# A nanobody against a Collinsella multidrug transporter

The nanobody covers a mostly helical surface of a Collinsella protein annotated as a multidrug transporter, possibly a single domain of it. Aromatic and methionine side chains lie among charged ones, beside a stretch of loop and short helix bearing aspartates.

Target sequence: MGEVTESDWKLFKELLPKWQESYMEMLIGQYIEILNGGSEASSRFWALEERINRDKLSSGVLVNDIRRSTMRYEIANLLSDNVITLDDLDGFTEDINGYARRCIGRQER

Starting nanobody: QLQLVESGGGLVQAGGSMRLSCAASRNVIFFTLGWHRQAPGKQRELVAKIFPGSITYADSVKGRFTISRDNTKNTVYLQMNSLKVEDTAVYYCAATRLFNGKTYWGQGTQVTVSS

Modelled complex:
Amino acid sequence: MGEVTESDWKLFKELLPKWQESYMEMLIGQYIEILNGGSEASSRFWALEERINRDKLSSGVLVNDIRRSTMRYEIANLLSDNVITLDDLDGFTEDINGYARRCIGRQER
Amino acid sequence: QLQLVESGGGLVQAGGSMRLSCAASRNVIFFTLGWHRQAPGKQRELVAKIFPGSITYADSVKGRFTISRDNTKNTVYLQMNSLKVEDTAVYYCAATRLFNGKTYWGQGTQVTVSS
Repeated sequence: MGEVTESDWKLFKELLPKWQESYMEMLIGQYIEILNGGSEASSRFWALEERINRDKLSSGVLVNDIRRSTMRYEIANLLSDNVITLDDLDGFTEDINGYARRCIGRQER
Repeated sequence: QLQLVESGGGLVQAGGSMRLSCAASRNVIFFTLGWHRQAPGKQRELVAKIFPGSITYADSVKGRFTISRDNTKNTVYLQMNSLKVEDTAVYYCAATRLFNGKTYWGQGTQVTVSS
């Protein structure tokens, strides 16, 4: 598969931090629910720690190295982790949107 | 992409209770879910909305209505108690994507409160 277009790459770099911020807002809401739960304080503390350790590895949180050559792989991970939906790719070319639809189709088999 | 289907509306006497349900066609954990209503000749108004860790009610329904969600069923509920004639409206389920604010709407369900 060829390298993504310059317009798609530029758009991806602009949107990725915004997508991740929105995803982390959802996570913060879930952490608030854990902390406001009825269980013992120690149980809530360790549940939060476990959730953060798991969530920090999600594509919605962790980005080690953003490269144009791996952009399609990152989009697939974002879709798989429910960080983004197909609607979030509206501004991308058909190269990217077609790829994303194929990723979703394979997951639903 | 996202479809919302409301149910549970109908006719009820003032002082009565009613529960509305809205089923989403896919996972909505990352959406603000809510209920809006529109009485004849009026603008659509927010009734209640729910997002993880956050619930908001319109002042006119506080203490009488309760919003809740079941993420395993992709469903949001509105429990309406102590109903008044002024609660008569078409109630719409809404799902708003946090990232871009895009809102998906259901077709609505009629709630009629008779005196």

All structures and changes in binding described here are computed predictions, not measurements. Residues are numbered sequentially along each chain, without an antibody numbering scheme. Each round makes one substitution in the parent, the best design so far.

## The CDR3 aromatic and the CDR2 proline

Round 1 makes Phe99Leu in the nanobody's CDR3, where the ring rests against target Lys18 and Trp19. The variant underperforms the parent in silico and yields no reliable bound arrangement. Leucine is still hydrophobic, so this patch may prefer a broad aromatic face.

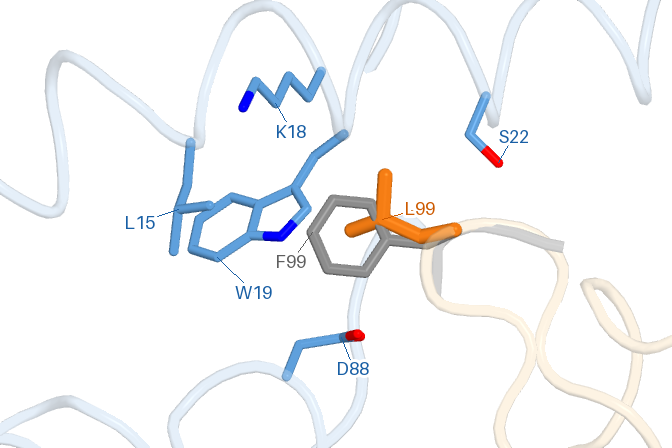
Phe99Leu near target Lys18 and Trp19, with the old side chain in gray, the new one in orange and target residues in blue. Throughout, dashed lines are the polar contacts of just the one model drawn; the text follows the consensus of the predictions, so the two can differ.

In round 2, Pro52Ala removes the CDR2 ring that lies against target Gly29 and Gln30. In silico, it underperforms. Its placement is uncertain, but alanine plausibly offers less contact surface and a looser loop.

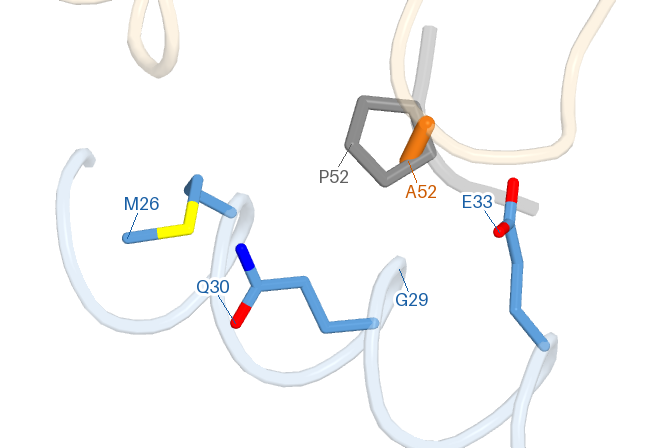
Pro52Ala beside target Gly29 and Gln30.

Round 3 puts a polar residue at the same contact with target Gly29 and Gln30, through Pro52Ser. The parent again outperforms the variant in silico. No dependable pose emerges, and a hydroxyl seems a poor replacement for proline's rigid ring.

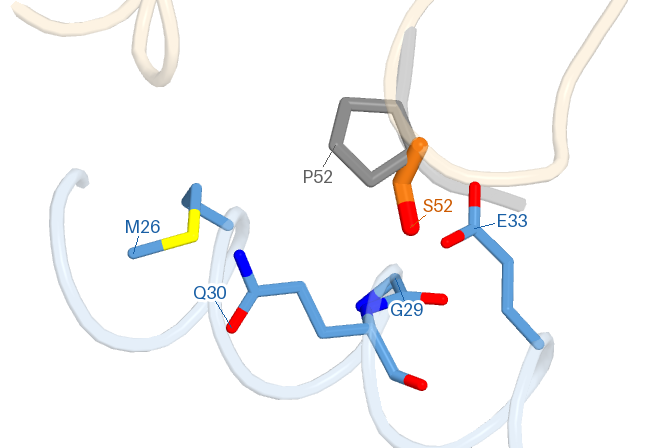
Pro52Ser laid onto the parent's pose, near target Gly29 and Gln30.

## CDR1 and the CDR2 backbone

Round 4, Phe31Tyr, adds a hydroxyl to a CDR1 ring that has no consistent contact with the target. This variant far outperforms the parent in silico and takes its place. Tyr31 only grazes target Thr85 and Asp87, but other nanobody residues engage there: the Leu2 backbone hydrogen-bonds to Asp87, Arg26 forms a salt bridge with it, and Phe30 meets Thr85. The hydroxyl may help the loop settle against this polar edge.

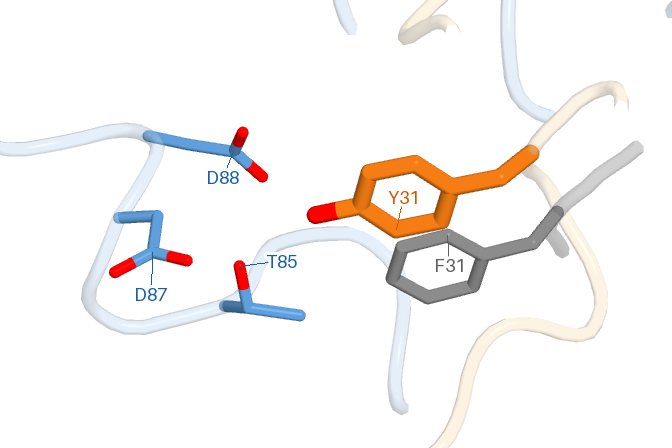
Phe31Tyr near target Thr85, Asp87 and Asp88.

Round 5 tests Gly53Ser in CDR2, where the glycine backbone hydrogen-bonds to target Glu33. It underperforms in silico by a wide margin. The complex cannot be modelled with confidence; possibly the turn needs a backbone shape that glycine adopts most easily.

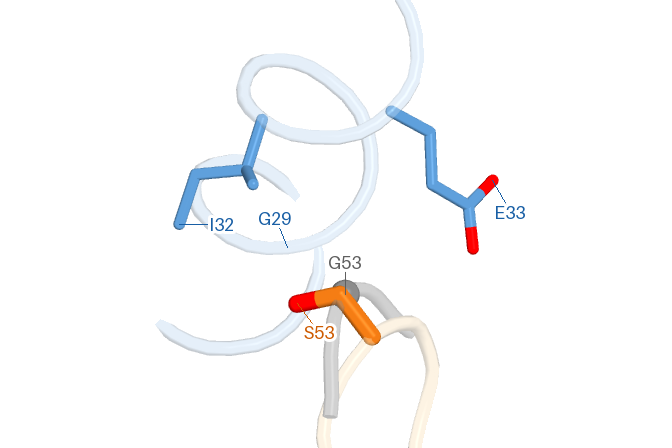
Gly53Ser beside target Gly29, Ile32 and Glu33.

Thr32Val, in round 6, exchanges a hydroxyl for a methyl at a CDR1 position with no lasting target contact. It outperforms the parent in silico and is carried forward. Val32 makes no steady contact either, and nanobody Leu98 loses its packing against target Ser22 and Glu25. The contacts do not explain the gain, which might arise within the nanobody itself.

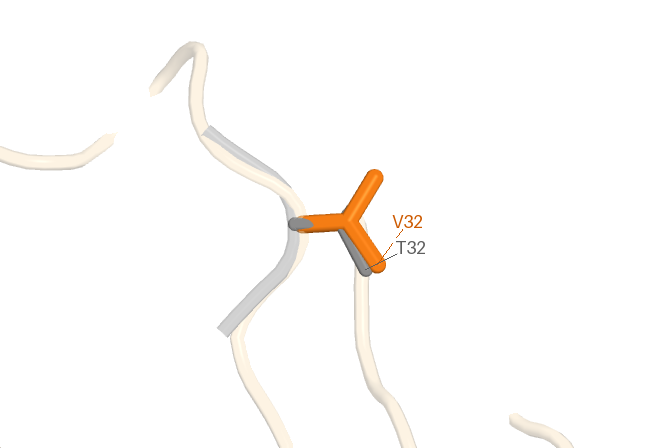
Thr32Val, with no target residue close enough to draw.

Round 7 makes Tyr31Trp, enlarging a ring that lightly brushes target Thr85. The result heavily underperforms in silico, with no trustworthy pose. The indole may be too bulky here, and it lacks the tyrosine hydroxyl.

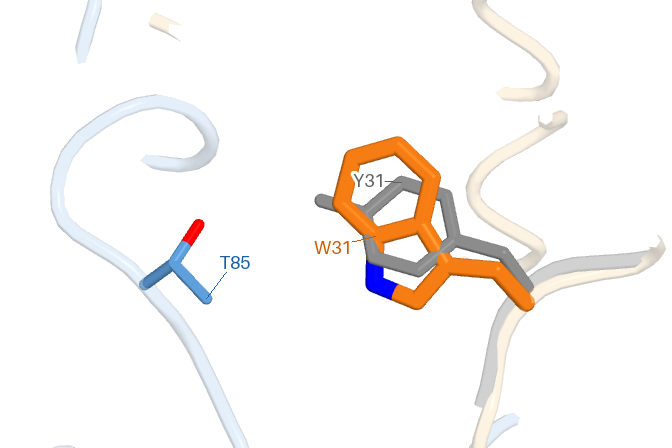
Tyr31Trp laid onto the parent's pose, near target Thr85.

In round 8, Phe30Thr replaces a CDR1 ring lying against target Met26 and Asn82. The variant outperforms in silico and becomes the parent. Thr30 sits against target Tyr23 and Met26, while nanobody Asn27 takes over Asn82 and Arg26 adds packing with target Leu86 and Asp87. In exchange, Phe99 loses contact with target Leu15 and Asp88, and Tyr104 loses its hydrogen bond to Asp87. The smaller residue may let CDR1 seat more closely.

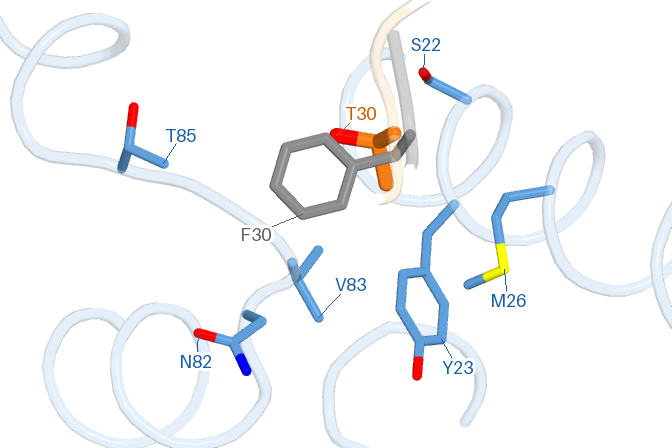
Phe30Thr among target residues including Tyr23, Met26 and Asn82.

## Aromatic contacts across the three loops

Round 9 applies Phe51Val to the CDR2 ring covering target Glu25 and Met26. In silico, the parent far outperforms it. Val51 reaches only Met26, which gains contacts with nanobody Pro52 and Leu98 but loses Ile29. Leu98 also leaves target Ser22, and Arg26 stops packing against target Asp87. The loops appear to shift around the space left by the ring.

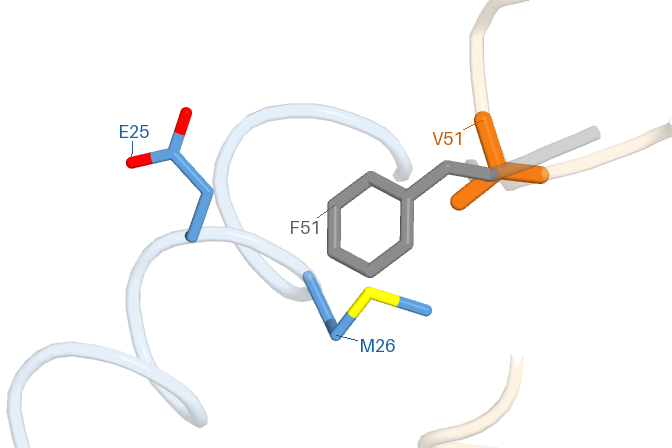
Phe51Val beside target Glu25 and Met26.

Round 10, Phe99Asn, puts a small amide where the CDR3 ring meets target Lys18 and Trp19. It underperforms sharply in silico. Asn99 keeps Trp19 and hydrogen-bonds to target Ser22 and Asp88, and Tyr104 regains its bond to target Asp87. However, the Lys18 contact goes, as do nanobody Leu2's bond to Asp87 and Arg26's packing on that edge. The added hydrogen bonds apparently cannot repay these losses, perhaps because polar groups must shed water to form them.

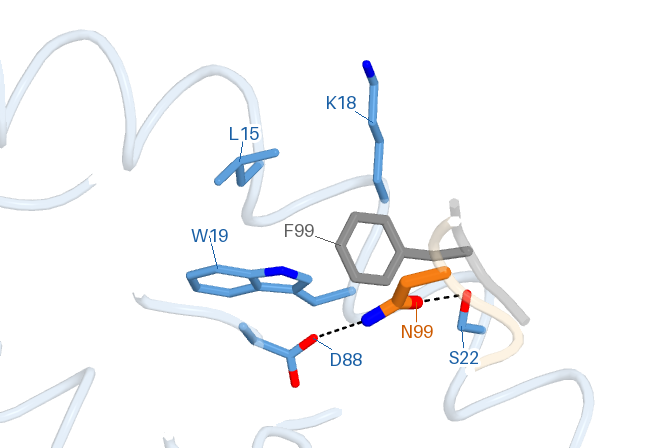
Phe99Asn near target Lys18, Trp19, Ser22 and Asp88.

Round 11 makes Tyr31Thr, in a parent whose tyrosine now hydrogen-bonds to target Thr85. The substitution underperforms in silico. Thr31 has no stable target contact, and nanobody Arg97 loses hydrogen bonds to target Ser22 and the Val83 backbone, although Phe99 gains contacts with target Leu15, Ser22 and Asp88. The hydroxyl probably needs the ring's length to reach its partner.

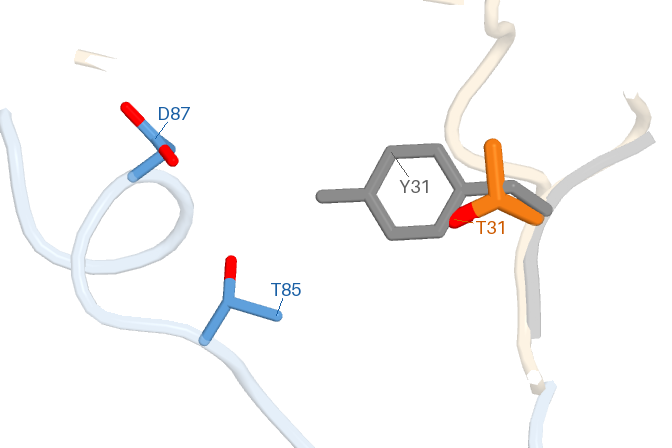
Tyr31Thr near target Thr85 and Asp87.

With Phe51His, round 12 offers a smaller, more polar ring in place of the one against target Glu25 and Met26. This underperforms the parent in silico. His51 retains only Met26, which nanobody Pro52 now also touches, and Leu98 comes away from target Ser22 and Glu25. The penalty is milder than with valine, suggesting that a flat ring does part of phenylalanine's job.

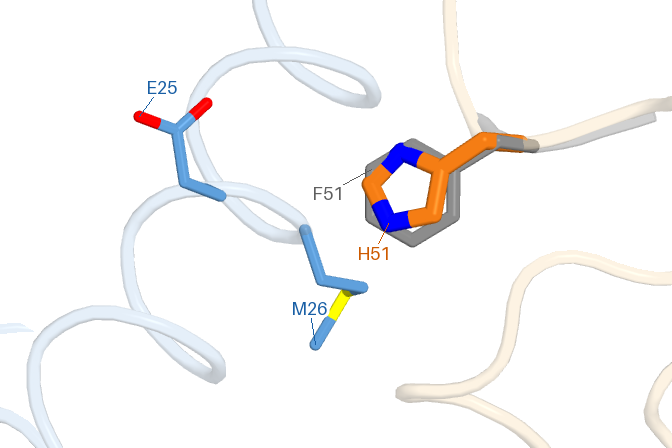
Phe51His beside target Glu25 and Met26.

## Around the CDR2 turn and target Trp19

Round 13 repeats Pro52Ala in the current parent, where proline still contacts target Gly29 and Gln30. It underperforms in silico here too. Ala52 keeps Gly29 but loses Gln30, consistent with proline covering more of the helix.

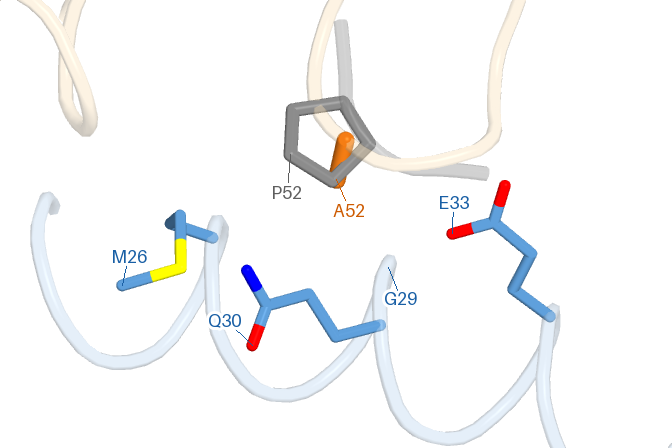
Pro52Ala with target Met26, Gly29, Gln30 and Glu33.

In round 14, Thr56Asp places a negative charge at a CDR2 position without a persistent target contact. The variant ranks about level in silico, and the parent is retained. Asp56 does not engage the target either, which probably accounts for the tolerance.

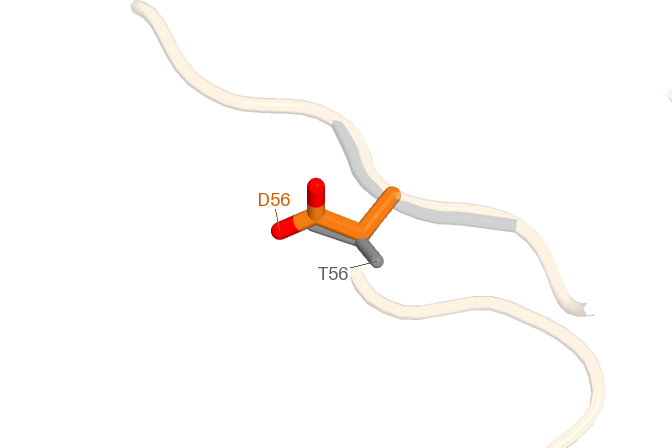
Thr56Asp, with no target residue near enough to show.

Round 15 introduces a large side chain through Gly53Tyr, at the backbone hydrogen bond to target Glu33. The design greatly underperforms in silico. Yet Tyr53 keeps that bond, lies against target Gly29, Ile32, Glu33 and Asn36, and hydrogen-bonds to Asn36. These contacts do not account for the loss. Since serine is also costly, strain in the turn is a plausible cause.

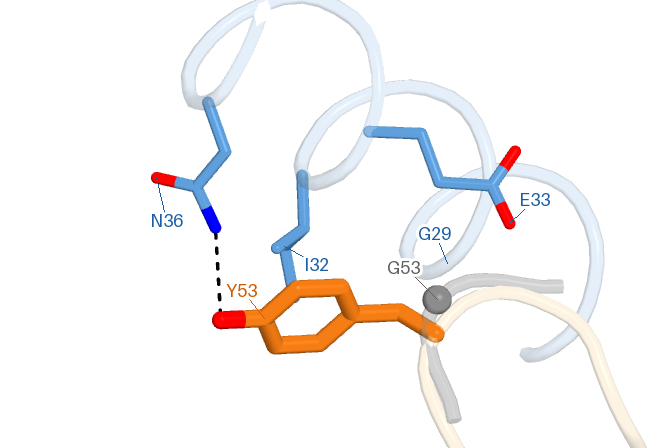
Gly53Tyr beside target Gly29, Ile32, Glu33 and Asn36.

Round 16 makes Phe99Thr, trading the ring against target Lys18 and Trp19 for a short, branched side chain. The parent outperforms it in silico. Thr99 touches both residues, though presumably over less area, and nanobody Arg26 loses its packing against target Asp87.

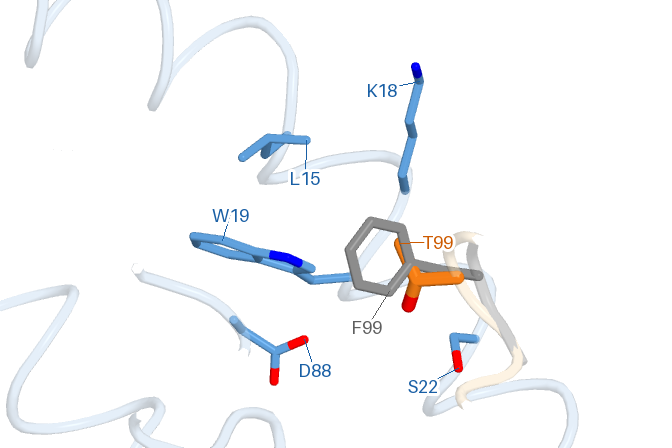
Phe99Thr near target Lys18 and Trp19.

## The whole interface

The best design carries Phe30Thr, Phe31Tyr and Thr32Val, all in CDR1. It far outperforms the starting nanobody in silico, and its interface is predicted with confidence.

Final nanobody: QLQLVESGGGLVQAGGSMRLSCAASRNVITYVLGWHRQAPGKQRELVAKIFPGSITYADSVKGRFTISRDNTKNTVYLQMNSLKVEDTAVYYCAATRLFNGKTYWGQGTQVTVSS

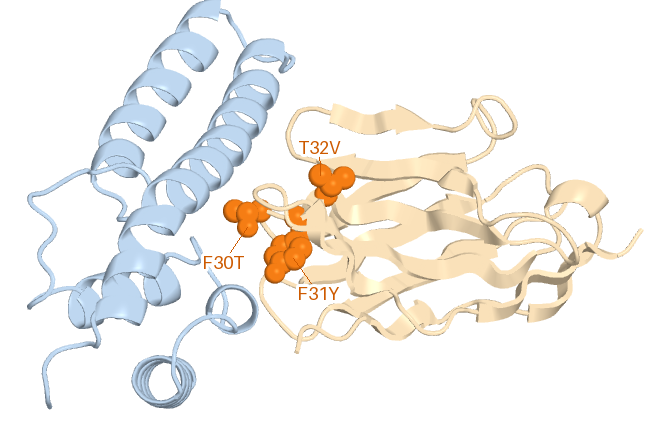
The final complex, with the target in pale blue, the nanobody in pale orange and side chains that differ from the start as orange spheres.

Along the target's helical face, the predictions favor phenylalanine at nanobody position 99, against Lys18 and Trp19, and at position 51, over Glu25 and Met26. They also favor a compact CDR2 turn, with Pro52 against target Gly29 and Gln30 and the Gly53 backbone bonded to target Glu33.

At the acidic edge, the modelled interface relies on polar and basic partners. Nanobody Tyr31 hydrogen-bonds to target Thr85, while Arg26 and Arg97 form salt bridges with target Asp87 and Asp88, respectively, though neither arginine is tested by substitution. Within CDR1, threonine is preferred to phenylalanine at position 30, and valine to threonine at 32.

The predictions argue against replacing the phenylalanines at 51 and 99 with smaller residues, opening the proline ring at 52, adding a side chain at 53, or making residue 31 shorter or bulkier than tyrosine. Extra hydrogen bonds do not improve predicted binding when they come at the expense of the ring at 99 or the glycine at 53.